The target is a glutaredoxin domain-containing protein from Microbacteriaceae.

Target sequence: MSASTTPAELPGTVLVYGRVDCTDTQRTRALLERLAVPAEFLDVESDAALAREAARLGGGPRVPVVRFPDGTVEVEPSDELVLDRLGLER

Starting nanobody, numbered sequentially along the chain: QVQLQESGGGLVQAGGSLRLSCAASAALSSFYQMGWYRQAPGKERAAAAAARGNTTVYAADSVKGRFTISRDNAKNTVYLQMNSLKPEDTAVYYCAAWDANRGLRFYWGQGTQVTVSS

All structures and binding effects described here are predicted by computer rather than measured in a laboratory.

## Step 1: position 106

What does F106Y do in the binder's CDR3 loop? It comes out about level in the prediction, so the starting design remains the template for further swaps. F106 lies against target L88, whereas tyrosine packs on target V37 and hydrogen-bonds to the backbone of A36. The added hydroxyl seems to trade one useful contact for another.

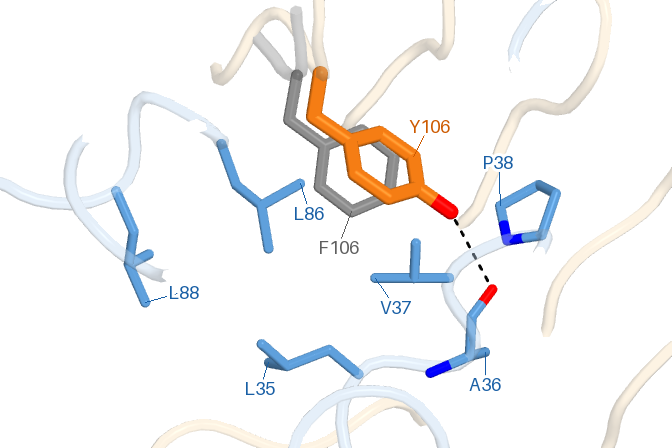
F106Y near target A36, V37 and L88, with the old side chain gray, the new one orange and target residues blue. In every panel, a dashed line is a polar contact in that particular model; only those that persist from model to model count as bonds in the text.

## Step 2: CDR1 and CDR3

How does Y32W+Q33W+R105Q fare? It falls far behind in the prediction. Binder Y32 and Q33 both rest on target P38, and Q33 hydrogen-bonds to the A36 backbone; R105 has no steady partner. Two tryptophans may crowd this patch, but the variant has no reliable placement to confirm that.

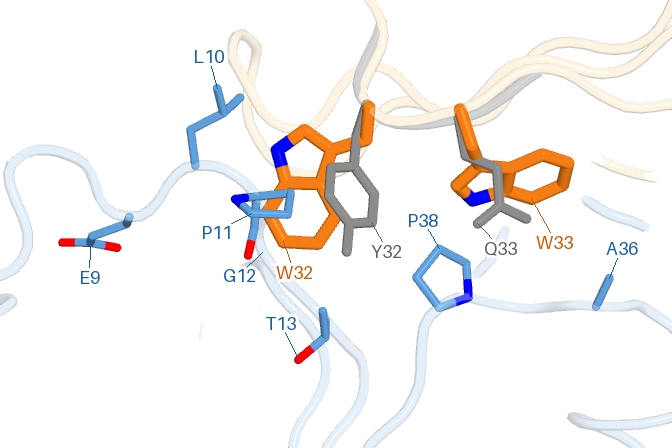
Y32W+Q33W laid onto the template's pose, near target A36 and P38.

## Step 3: two CDR3 positions

What happens with L104V+F106T? This pair comes out behind, and its modelled position is uncertain. Binder L104 normally covers target P69, and F106 covers L88. Shorter side chains plausibly fail to reach these nonpolar surfaces.

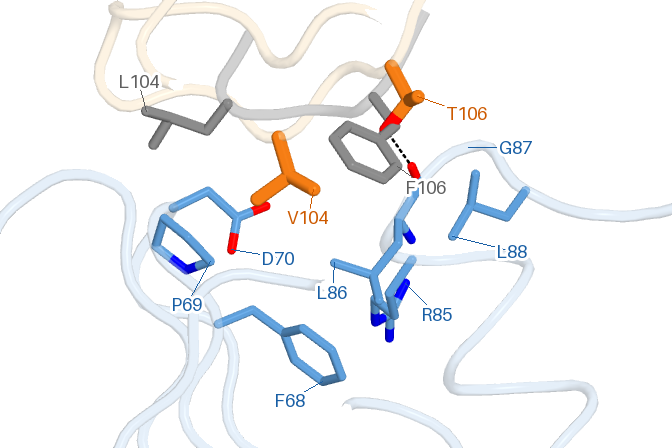
L104V+F106T near target P69 and L88.

## Step 4: around CDR2

Where does A50I+Y58K land? The prediction puts it behind, with no dependable binding geometry. Binder A50 only grazes target A36, while Y58 packs against it. Either added bulk at 50 or replacing the ring at 58 with a charged chain could be responsible.

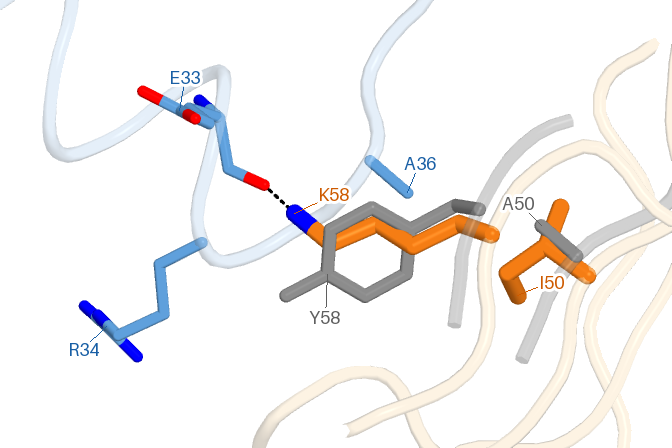
A50I+Y58K near target E33, R34 and A36.

## Step 5: position 33

What about Q33Y alone, in CDR1? It comes out far behind in the prediction. The complex is too uncertain to read, but glutamine's hydrogen bond to the target A36 backbone suggests why: a rigid ring probably cannot put a donor where the slender amide does.

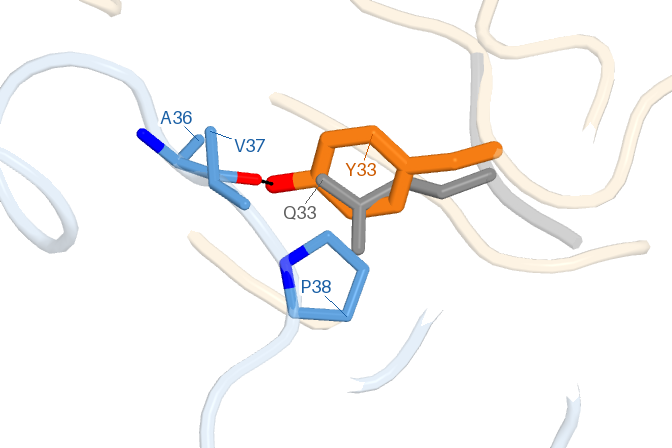
Q33Y near target A36, V37 and P38.

## Step 6: position 104

How does L104Y compare? It comes out ahead in the prediction and becomes the template. Leucine touches target P69, while tyrosine reaches both P69 and G12. A flat ring likely suits proline and the exposed backbone at glycine. Its CDR3 neighbors adjust too: W98 trades target V37 for G12, F106 picks up V37, and R105 meets L86.

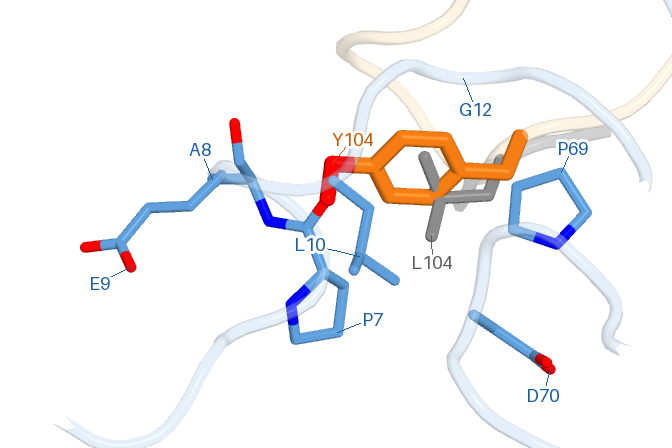
L104Y near target G12, P69 and D70.

## Step 7: positions 32 and 54

What does Y32W+N54G do to this template? It lands far behind, without a trustworthy modelled pose. Binder Y32 sits against target T13 and P38, while N54 in CDR2 has no lasting contact. The larger ring or a more flexible loop could matter, but the contacts do not decide between them.

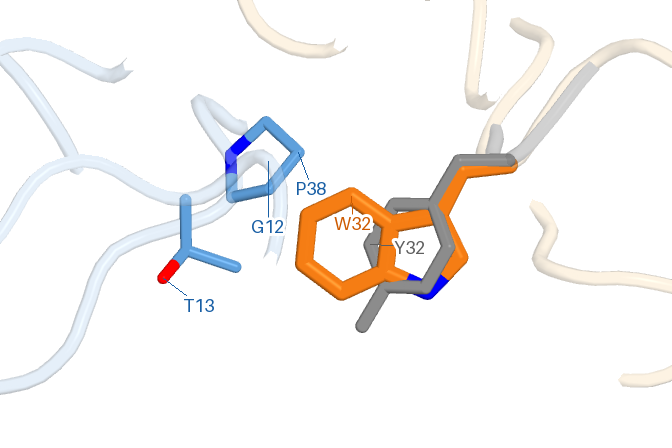
Y32W laid onto the template's pose, near target G12, T13 and P38.

## Step 8: positions 32 and 52

And Y32W+R52Q? This also comes out far behind in the prediction, with its placement unresolved. Binder R52, in CDR2, only brushes target P38, which Y32 covers. The shared tryptophan is a suspect, though neither step tests it alone.

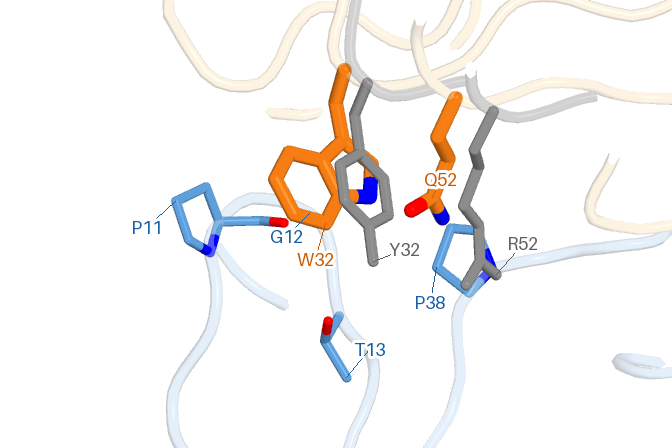
Y32W+R52Q near target G12, T13 and P38.

## Step 9: three charged residues

How does Q33E+Y58K+Y104D perform? The prediction leaves it far behind and finds no convincing arrangement. Glutamate cannot donate binder Q33's hydrogen bond to the target A36 backbone. Charges also replace the rings lying on target E33 and A36 (binder 58) and on G12 and P69 (binder 104). Any of these losses could hurt.

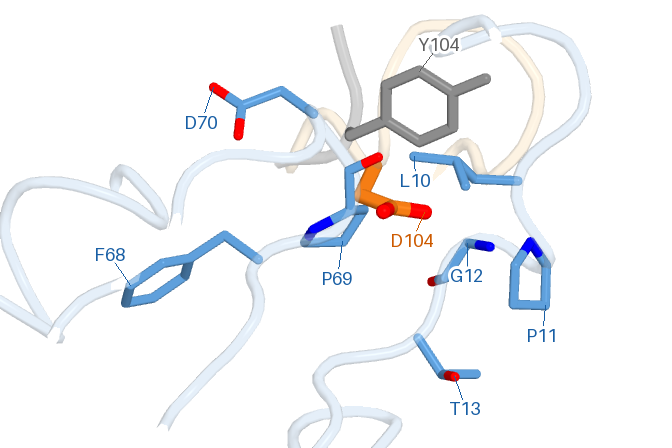
Y104D laid onto the template's pose, near target G12, P69 and D70.

## Step 10: positions 30, 32 and 98

What comes of S30T+Y32W+W98R? The trio comes out ahead in the prediction, and all three swaps enter the template. Binder W32 keeps target P38 and exchanges T13 for P11 and G12. R98 preserves tryptophan's hydrogen bond to the target G12 backbone, but packs on V37 instead of G12, P38, P69 and L86. Position 30 makes no steady contact either way.

Perhaps the slimmer arginine makes room for W32, which would fit the earlier setbacks beside W98. No single swap can take the credit.

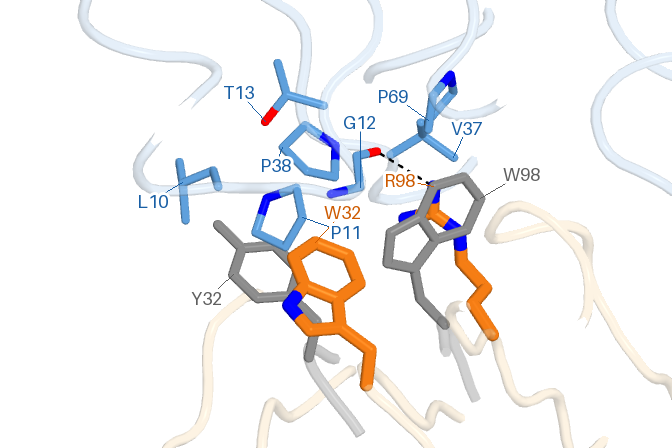
Y32W+W98R near target P11, G12, V37 and P38.

## Step 11: positions 33 and 105

Where does Q33Y+R105Y fall? It ends up far behind, and the model cannot place it securely. Binder R105 now hydrogen-bonds to the backbones of target D84 and R85 and packs on L86 and G87. Tyrosine offers fewer donors there, though Q33Y, which gives up the amide bonded to target A36, was already costly alone.

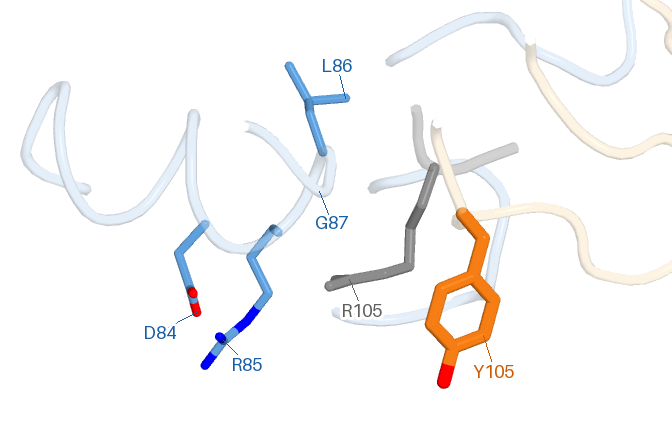
R105Y laid onto the template's pose, near target D84, R85, L86 and G87.

## Step 12: position 32

What is the effect of W32Q? In the prediction it comes out far behind. Glutamine gains a hydrogen bond to the target P11 backbone but loses tryptophan's packing on P11, G12 and P38. Broad coverage of this proline-rich surface appears to be worth more than one polar link.

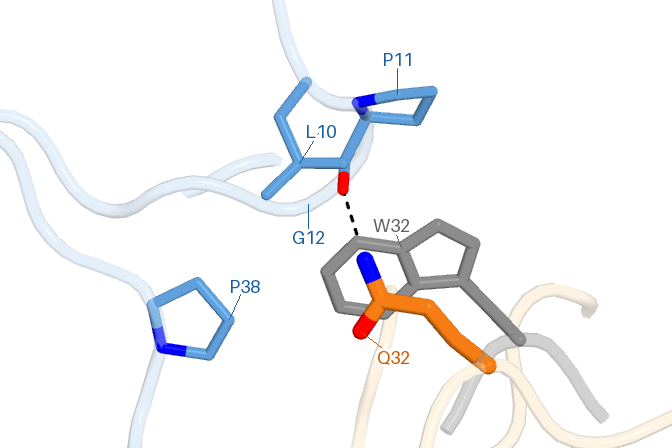
W32Q near target P11, G12 and P38.

## Step 13: positions 98 and 106

How about R98N+F106L? The pair trails far behind in the prediction, with no clear pose. Asparagine may be too short for binder R98's hydrogen bond to the target G12 backbone. Leucine may also cover target V37 and L86 less well than F106, whose backbone bonds to L86.

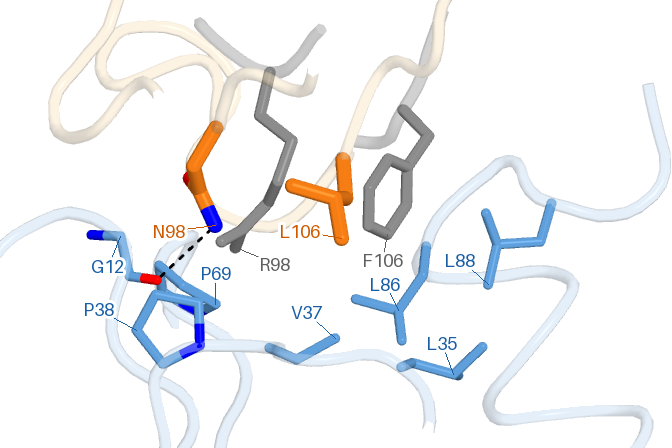
R98N+F106L near target G12, V37 and L86.

## Step 14: CDR2 and CDR3

What does R52V+Y104W+R105Y bring? It comes out far behind, and its modelled orientation is doubtful. Binder R52 only skims target L10 and P38. Larger effects might come from forcing tryptophan into Y104's place on target P11, G12 and P69, or from losing R105's bonds to the D84 and R85 backbones.

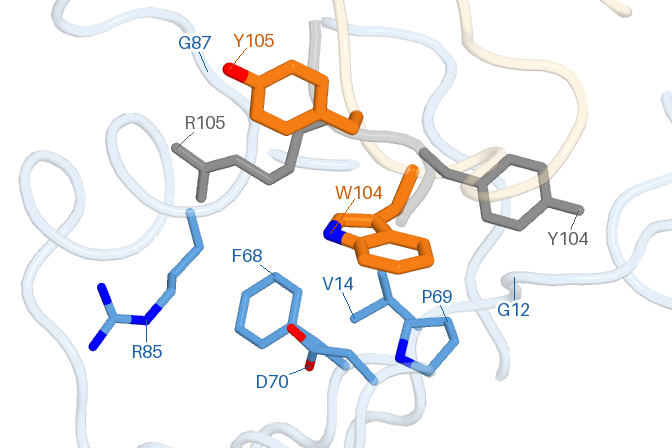
Y104W+R105Y near target G12, P69, R85 and G87.

## Step 15: positions 58, 98 and 104

How does Y58F+R98M+Y104H do? Far behind is where the prediction puts it, again without a reliable complex. Phenylalanine keeps a ring for target A36, but methionine cannot hydrogen-bond to the G12 backbone as R98 does, and histidine offers P11, G12 and P69 a smaller, more polar ring. Their effects cannot be separated.

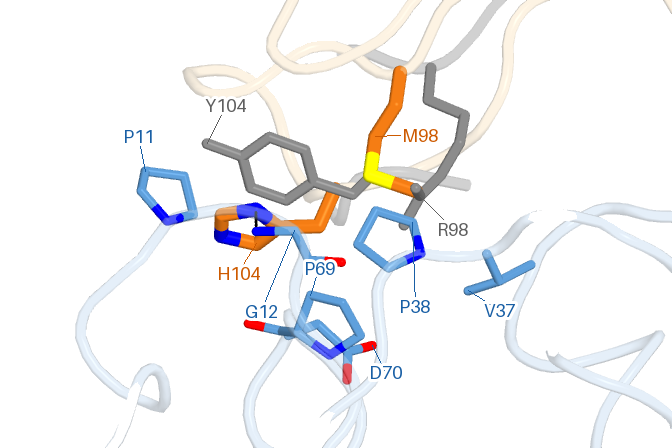
R98M+Y104H near target G12, V37 and P69.

## Step 16: positions 98 and 102

What follows from R98Y+R102T? These CDR3 swaps come out ahead in the prediction and join the template. Y98 retains the hydrogen bond to the target G12 backbone and packs on G12 and P38 instead of V37. Elsewhere, binder E44 gains a salt bridge to target R90, while Y104 lets go of P11 and G12.

Combining a donor with a ring plausibly helps. Position 102 has no steady contact before or after, but an indirect contribution remains possible.

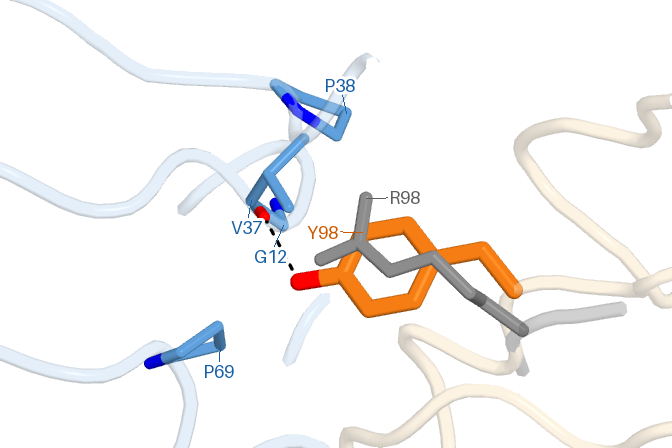
R98Y near target G12, V37 and P38.

## Step 17: positions 52 and 98

What happens with R52Y+Y98V? The design drops far behind in the prediction, leaving its placement uncertain. Valine has neither Y98's donor for the target G12 backbone nor its ring for G12 and P38. Binder R52 hardly meets P38, though a ring there could also interfere.

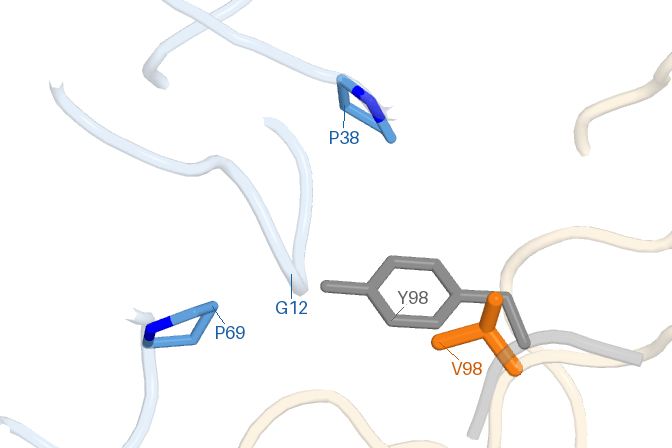
Y98V near target G12, P38 and P69.

## Step 18: position 98

And what of Y98Q alone? It comes out far behind in the prediction. Glutamine merely grazes target P38, losing both the packing and the hydrogen bond at G12, and binder E44 loses its salt bridge to target R90. Y104 regains target P11 and G12, apparently too little to compensate. A donor seems to need enough reach as well.

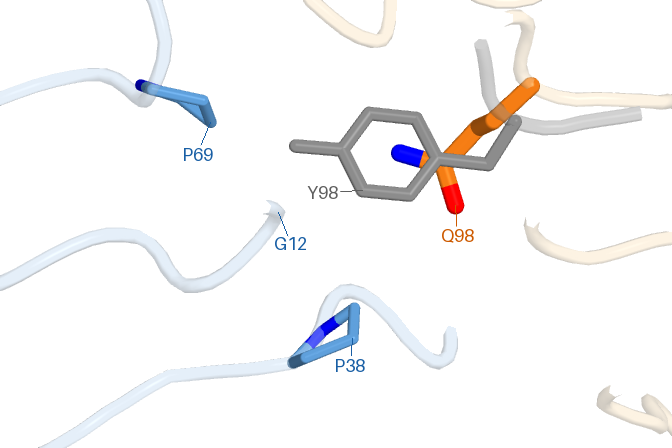
Y98Q near target G12, P38 and P69.

## What the target favors

The best design is the template from step 16, carrying S30T+Y32W+W98Y+R102T+L104Y. It comes out far ahead of the start in the prediction, with a confidently modelled interface.

Final sequence: QVQLQESGGGLVQAGGSLRLSCAASAALSTFWQMGWYRQAPGKERAAAAAARGNTTVYAADSVKGRFTISRDNAKNTVYLQMNSLKPEDTAVYYCAAYDANTGYRFYWGQGTQVTVSS

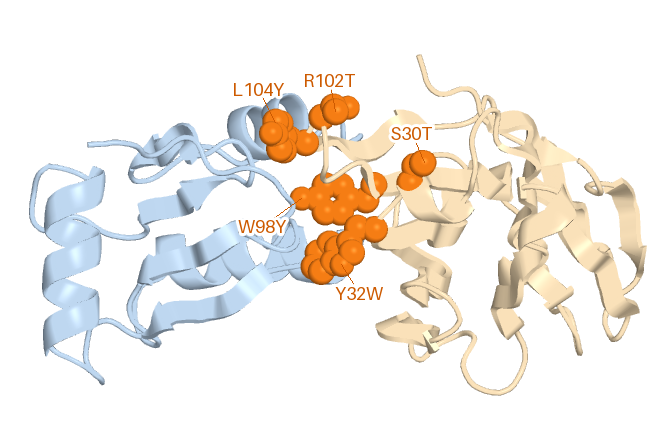
The final complex, with the target pale blue, the binder pale orange and side chains that differ from the start as orange spheres.

The predictions favor aromatic rings over the target's glycine and proline surface: binder W32 and Y98 on G12 and P38, and Y104 on P69 and D70. Position 98 does best with a long side chain that donates a hydrogen bond to the G12 backbone. W32 comes out ahead only in designs that also replace W98.

They also favor keeping binder Q33's amide for the target A36 backbone, and a ring at 106 near V37 and L88. Binder Y58 on target A36 and R105 on L86 and G87 are worth retaining, though neither is tested alone. The unchanged framework supplies the rest: Y37 and residues 44–47 hold target R34–A36, E44 pairs with R34 and R90, and W108 meets G87 and L88.

The predictions disfavor a bulky ring at binder position 33 and glutamine at 32 or 98. Less certainly, since those swaps come in groups, they argue against shrinking the CDR3 side chains that pack on the target or putting charges in place of Y58 and Y104.